# Editing a nanobody against a DUF5318 domain-containing protein

Our target was a DUF5318 domain-containing protein: MSGDFSRSGNTSELASIDYLLAKKSLLREYKAGQIAKHELCDAHPDLIRAAKSIGMPSGELCEVCGSGDIVHVSYAFGPKLPSHGRCISGSDELARLRATVSQFTCYVVEVCPECHWNHLVRQF

Our starting nanobody, numbered sequentially along the chain and not by an antibody scheme, was: QVQLVESGGGLVQAGGSLRLSCVVSGSYDRIAFMGWYRQAPGKQRELVAAIIFFEAIYYVDSVKGRFTISKDNAKKTVYLQMNSLKPEDTADYFCNLRPGLDEDDEVWGQGTQVTVSS

The predicted pose of the binder on its target:
Amino acid sequence: MSGDFSRSGNTSELASIDYLLAKKSLLREYKAGQIAKHELCDAHPDLIRAAKSIGMPSGELCEVCGSGDIVHVSYAFGPKLPSHGRCISGSDELARLRATVSQFTCYVVEVCPECHWNHLVRQF
Amino acid sequence: QVQLVESGGGLVQAGGSLRLSCVVSGSYDRIAFMGWYRQAPGKQRELVAAIIFFEAIYYVDSVKGRFTISKDNAKKTVYLQMNSLKPEDTADYFCNLRPGLDEDDEVWGQGTQVTVSS
């Protein structure tokens, strides 16, 4: 599994995928002038809305625009979840999902609310 | 108005392969979610595979490594390549498209039947 950093012996941690290397590779191409800003800053309007209303601060500045504060938004998808996926508003909701739903994948997405950069961070 | 037409279902032997197609017609601007659901007799519809607007691809665990979702934007078509088919994959397969995740404007196709014989 590419991008899996968790090797602590917890089975759920072993199944996770981390996207840091993919992100660094993409940003390297951008900084070299091989990808245009508008190709990276293409977040869907609903993702931008979610980022602004329930985005969790990451403490990082956007590497594309240099000024936006990156936030994280999480989405859960699974065979028994709602057909449009479930946007997770905090750690309490995630804990309830883990307790009540036997199968789902959680996607953590970083978003710049200013320039609309977006990229996967991890999934588990 | 957007319409979805599925094709590619049929009868296949266990271990065989099928490719489902979903042709998207009509005018749309942004798509948040394109996915395949299935419904076996007597069961609730379940999400099988999806392409999500932040470049993620979802698969339900039972099909990982066997099914591949893809899209062709020029043909406005979403595919589900189904390999190593098992009798438990027998279901009606439905294409679903959503312009936004937080709006109730999703579109469903009429479905295509897949039957996997042992």

Every structure and outcome here came from computational prediction, and none from an assay.

## The CDR loops against the target's helix and strands

Let's begin with G100L, in the binder's CDR3, where the glycine only grazed the target's His44 and Asp46. If this edit was made, binding to the target was predicted to be poorer, so the starting sequence remained the working design. The leucine reached target Asp46, Leu47 and Tyr75, but the nanobody shifted, and its Ala32 came away from target His44. Perhaps making room for the leucine cost more than the new contacts returned.

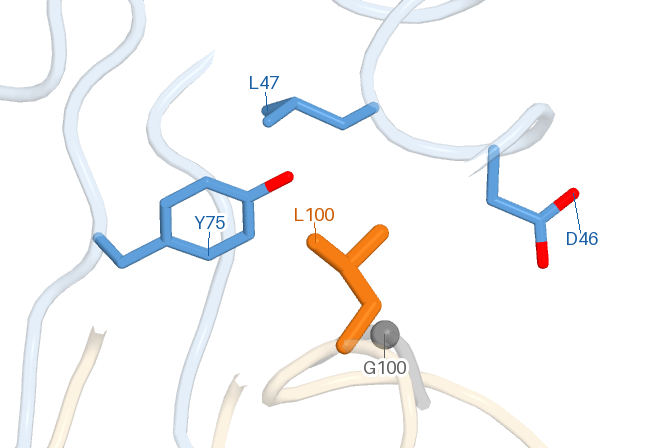
G100L near target Asp46, Leu47 and Tyr75 (blue), with the old binder laid onto the new pose, the old residue gray and the new one orange. In every panel, a dashed line is a polar contact in that particular model; some don't hold up in repeat predictions, and the text doesn't count them.

The next candidate combined F33M in CDR1 with I52L and F54S in CDR2. Binder Phe33 had rested on target Phe77, Ile52 on Phe77 and Tyr107, and Phe54 on Tyr75, Tyr107, Val109 and Leu120. These substitutions greatly reduced predicted affinity for the target. The nanobody could no longer be placed reliably, leaving no new contacts to read. Taking aromatic rings away from these largely hydrophobic strands was a plausible cause, though we could not blame any single edit.

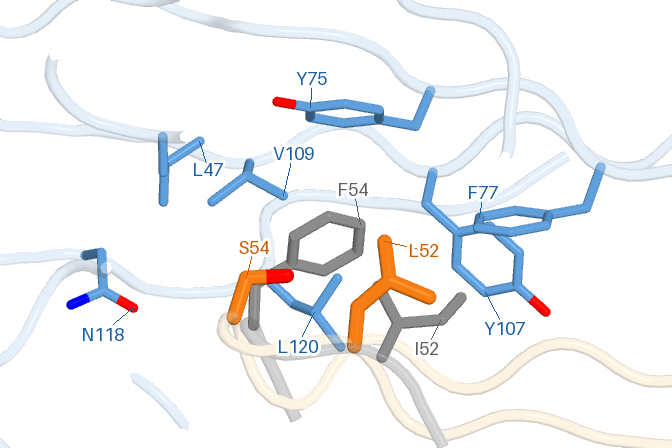
F54S and I52L, with target residues including Tyr75, Phe77, Tyr107, Val109 and Leu120.

Then came F54T alone, replacing that same CDR2 ring over target Tyr75, Tyr107, Val109 and Leu120. This variant was expected to leave the nanobody less able to bind. Threonine made no lasting contact, and although the binder's Glu55 now met target His119 and Leu120, its Tyr37 lost a hydrogen bond to the backbone of target Ser83. A small, polar residue probably could not cover the patch that the ring had covered.

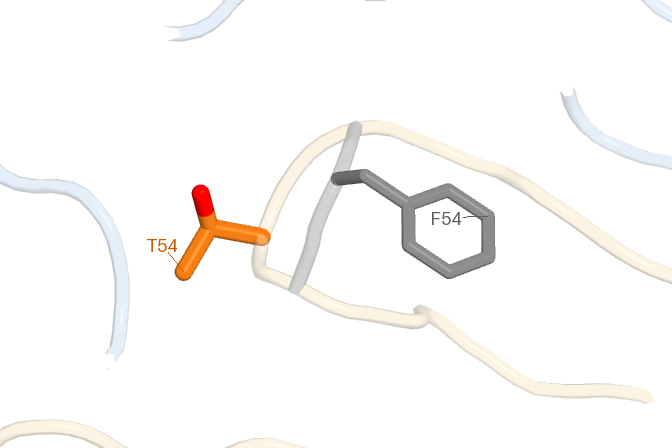
F54T, with the old binder laid onto the new pose and no target residue near enough to be drawn.

Now consider F53N in CDR2, together with G100M and D102W in CDR3. Binder Phe53 had lain against target His44 and Leu47, Gly100 had brushed His44 and Asp46, and Asp102 had held its negative charge near that of target Asp46. When these edits were introduced, the modelled complex was far weaker. No dependable arrangement emerged. Losing a ring while adding bulk to CDR3 may have outweighed any relief of charge repulsion, but the effects could not be separated.

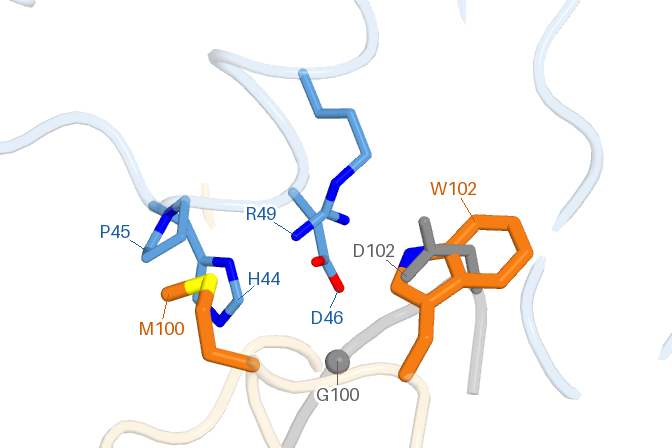
D102W and G100M near target His44, Pro45, Asp46 and Arg49, with the variant laid onto the earlier design's pose.

Staying in CDR3, we come to L101F. The leucine's side chain had nestled among target Tyr75, Phe77 and His84, while its backbone hydrogen-bonded to target Asp46. The predicted effect of L101F on binding was strongly negative. Again the placement was too uncertain to inspect. Since both residues are hydrophobic, the likely issue was shape: a broad, rigid ring may not have fitted where leucine did.

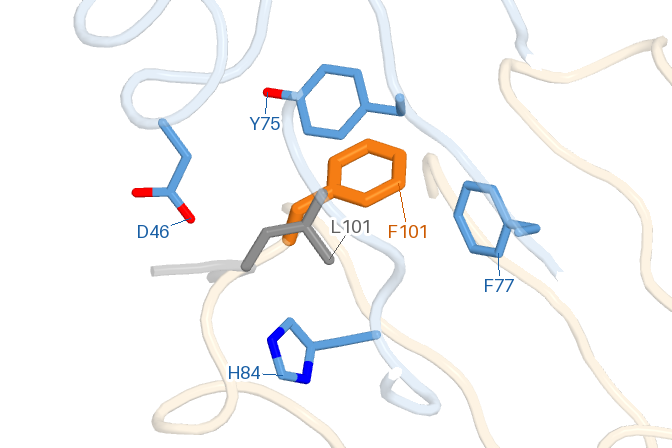
L101F among target Asp46, Tyr75, Phe77 and His84.

F53Y added a hydroxyl to the CDR2 ring beside target His44 and Leu47. Scored against the target, this variant showed a loss in predicted affinity. Tyrosine kept the same partners, and the binder's Asp102 even gained a backbone hydrogen bond to target Asp46, so the contacts did not explain the result. One possibility was the cost of partly burying an unpaired hydroxyl.

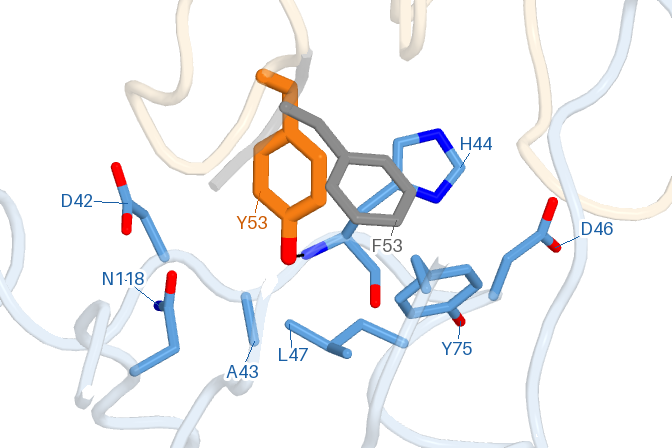
F53Y, with target residues including His44, Asp46, Leu47 and Tyr75.

## CDR2 and the strands around Phe77 and Tyr107

Still on the starting sequence, A56F enlarged a CDR2 alanine that had touched target Tyr107 and Leu120. If this edit was made, binding was expected to be much poorer. The ring kept those partners and added target Tyr75 and Val109, but binder Arg30 and Tyr37 lost their hydrogen bonds to the target's backbone. Notice that the binder's Phe54 had already occupied this patch. Another ring there may have crowded it and unsettled the rest of the interface.

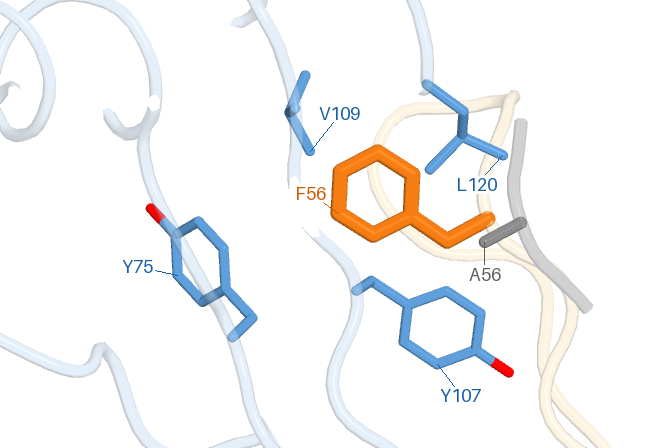
A56F beside target Tyr75, Tyr107, Val109 and Leu120.

Nearby in CDR2, I52Y replaced the isoleucine that leaned on target Phe77 and Tyr107. The substitution sharply reduced computed affinity for the target. Tyrosine stayed on Phe77, reached target His84 and hydrogen-bonded to the backbone of target Ser83. Meanwhile binder Tyr37 lost its own bond to that backbone, and binder Phe33 left Phe77. The longer side chain seemed to have made its contacts at its neighbors' expense.

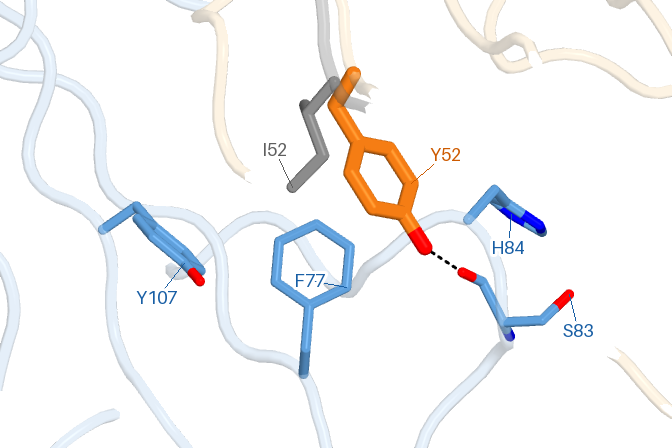
I52Y with target Phe77, Ser83, His84 and Tyr107.

The next candidate joined I52L and E55L in CDR2 with G100S in CDR3. Binder Ile52 had contacted target Phe77 and Tyr107, whereas Glu55 had only skimmed Leu120, as Gly100 had His44 and Asp46. This variant was predicted to leave the nanobody better able to bind, and it became the working design, with all three edits carried forward.

Leu52 now sat against target Tyr75 and Phe77, Leu55 met Val109, Asn118 and His119, and Ser100 hydrogen-bonded to Asp46. The nanobody also shifted, moving its Phe33 from target Phe77 to His84. A nonpolar residue by the strands and a small hydrogen-bond donor by the aspartate both made chemical sense, but no edit could be credited alone.

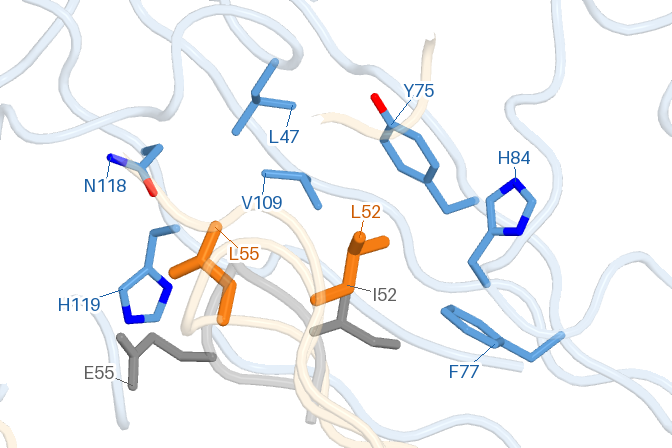
I52L and E55L, with target residues including Tyr75, Phe77, Val109, Asn118 and His119.

## From the Ser83 loop to the Val109 patch

On that background, F33Y added a hydroxyl to the CDR1 ring lying against target Ser83 and His84. When it was introduced, the complex was predicted to be tighter, and Tyr33 entered the working design. Its partners stayed the same, while binder Ala56 gained contact with target Phe77, and binder Tyr58 with target Gly78. The hydroxyl made no evident hydrogen bond to the target, so the benefit may have come indirectly, from the way CDR2 settled.

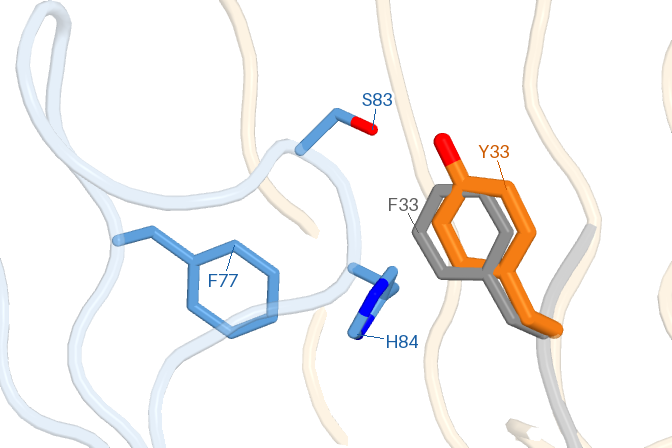
F33Y beside target Phe77, Ser83 and His84.

A56I took us back to the CDR2 alanine, by now touching target Phe77 and Tyr107. The computed effect on binding was positive, and the working design took on this edit too. Isoleucine extended the contact to target Tyr75 and Val109, although binder Leu55 let go of target Leu120. Why did this differ from phenylalanine? A medium aliphatic side chain probably filled the space without crowding it. Remember, though, that the ring had been tried on a different background, before the nanobody shifted.

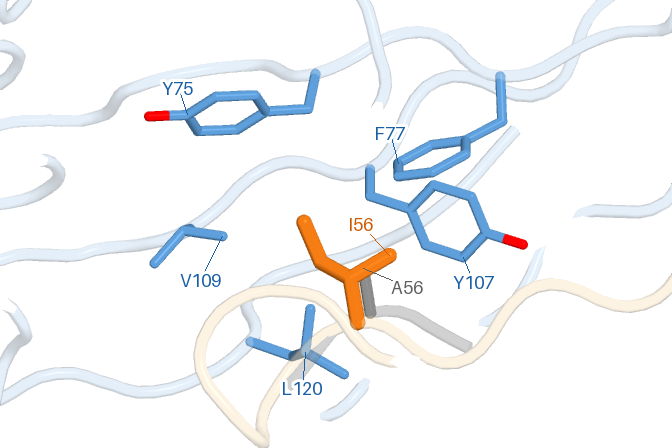
A56I with target Tyr75, Phe77, Tyr107, Val109 and Leu120.

Next door, L55I moved the branch point of a CDR2 side chain that touched target Val109 and Asn118. Scored against the target, this variant showed essentially no change in predicted affinity, and the working design kept Leu55. Isoleucine held on to Val109 but not Asn118, which suggested that the Asn118 contact mattered little and that either aliphatic shape could serve.

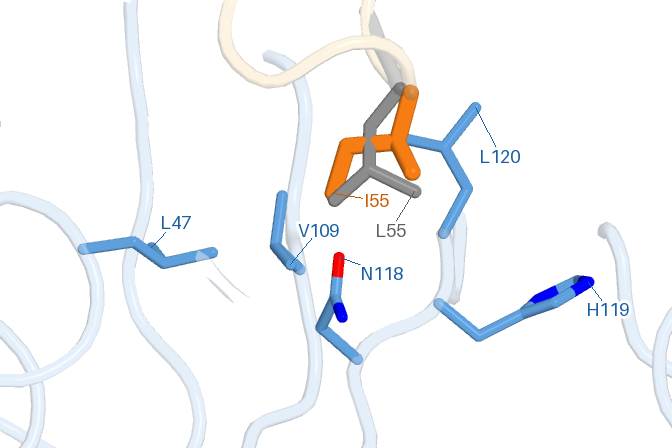
L55I near target Leu47, Val109, Asn118, His119 and Leu120.

Another candidate brought together Y33N in CDR1 with L55S and Y58S in CDR2. Binder Tyr33 had covered target Ser83 and His84, Leu55 had met Val109 and Asn118, and Tyr58 had lain over Phe77 and Gly78. If these edits were made, modelled binding was far poorer. Asn33 made only glancing contact, neither serine kept a steady partner, and the nanobody moved, pulling its Phe53 off target His44. The small polar residues probably gave up too much contact surface, although each one's share stayed unknown.

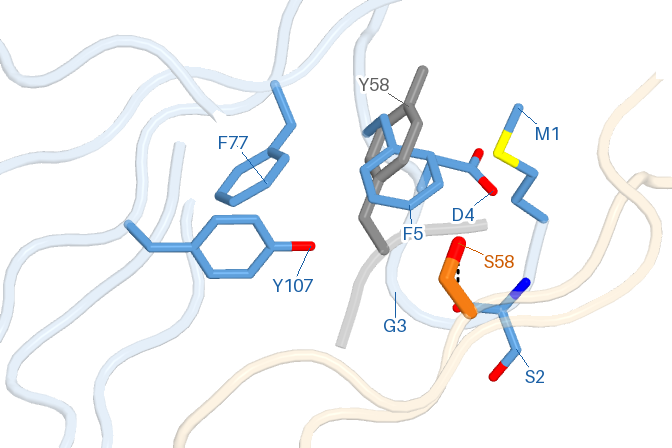
Y58S, with target Phe77, Tyr107 and the stretch from Met1 to Phe5.

L52Y put tyrosine into CDR2 on the current background, where leucine rested against target Tyr75 and Phe77. The substitution greatly reduced predicted affinity. As before, tyrosine touched target Phe77 and His84 and bonded to the Ser83 backbone. It gave up Tyr75, and binder Tyr33 lost its contact with Ser83. Seeing this on both backgrounds strengthened the inference that a long ring here intruded on the binder's aromatic residue at position 33.

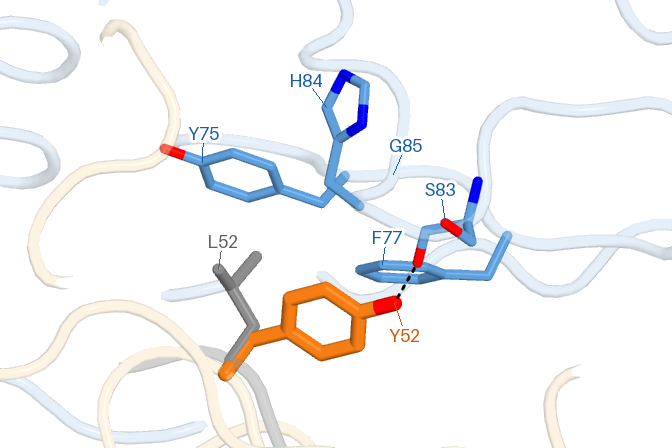
L52Y among target Tyr75, Phe77, Ser83, His84 and Gly85.

## The charged helix and the hydrophobic strands

D102V removed a charge from CDR3. The aspartate had sat near the like-charged target Asp46 while forming a salt bridge with target Arg49. The variant was expected to leave the nanobody about as able to bind, so Asp102 stayed. Valine hardly reached either residue. Plausibly, the lost attraction and the lost repulsion roughly cancelled.

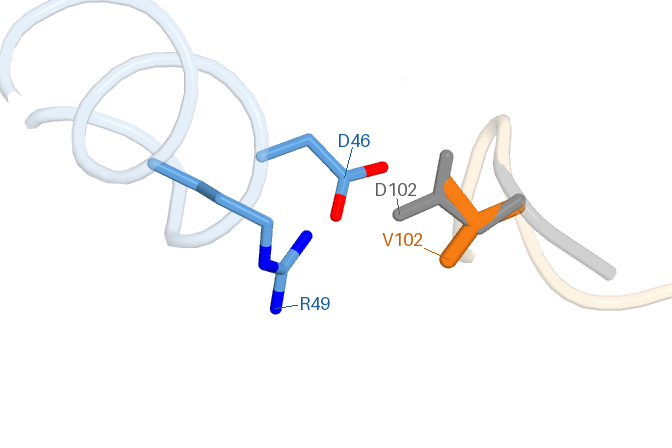
D102V beside target Asp46 and Arg49.

I56L reshaped the CDR2 side chain that lay across target Tyr75, Phe77, Tyr107 and Val109. When it was introduced, the predicted strength of the complex was much the same, and the working design kept Ile56. Leucine retained those partners and added target Leu120, while binder Tyr33 gained a hydrogen bond to target Ser83. The extra contacts brought no clear benefit, perhaps because either isomer already filled the space adequately.

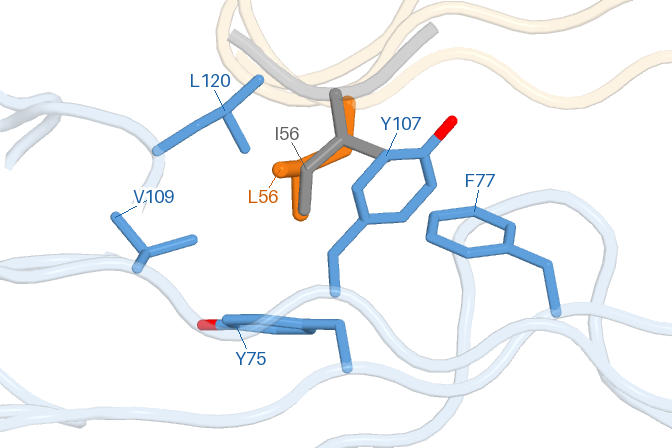
I56L with target Tyr75, Phe77, Tyr107, Val109 and Leu120.

## The whole interface

The best design overall carried F33Y, I52L, E55L, A56I and G100S. It was predicted to bind far better than the start, with a confidently modelled interface.

Its sequence was: QVQLVESGGGLVQAGGSLRLSCVVSGSYDRIAYMGWYRQAPGKQRELVAAILFFLIIYYVDSVKGRFTISKDNAKKTVYLQMNSLKPEDTADYFCNLRPSLDEDDEVWGQGTQVTVSS

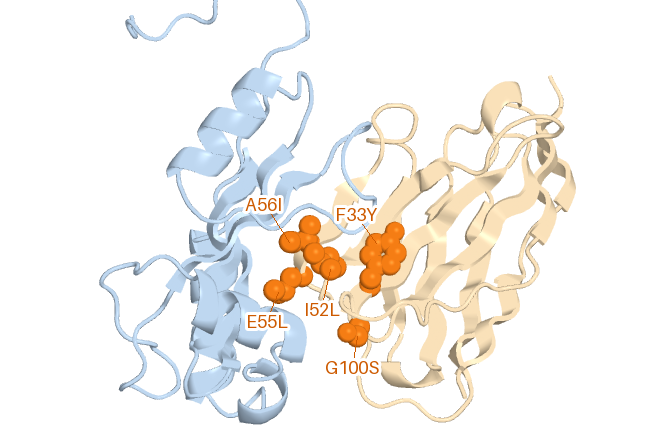
The whole final complex, with the target pale blue, the binder pale orange and the side chains that differ from the start as orange spheres.

So what did this target want from a binder? Over its strand residues Tyr75, Phe77, Tyr107 and Val109, the predictions favored medium aliphatic side chains in CDR2: leucine at 52, and leucine or isoleucine at 55 and 56. Binder Phe54 mattered in the starting pose, although it was no longer among the final contacts. Around that patch they favored aromatic binder residues, with Tyr33 against target Ser83 and His84, Phe53 against His44 and Leu47, and Tyr58 retained over Phe77 and Gly78. At target Asp46, the favored design offered a small, polar Ser100, tested only alongside other edits, and the backbone of Leu101. Position 102 tolerated either aspartate or valine.

The predictions argued against tyrosine at binder positions 52 and 53, phenylalanine at 56 and 101, leucine at 100, and trading large contact residues for small polar ones. They favored side chains that fitted the available space and left their neighbors' contacts largely intact.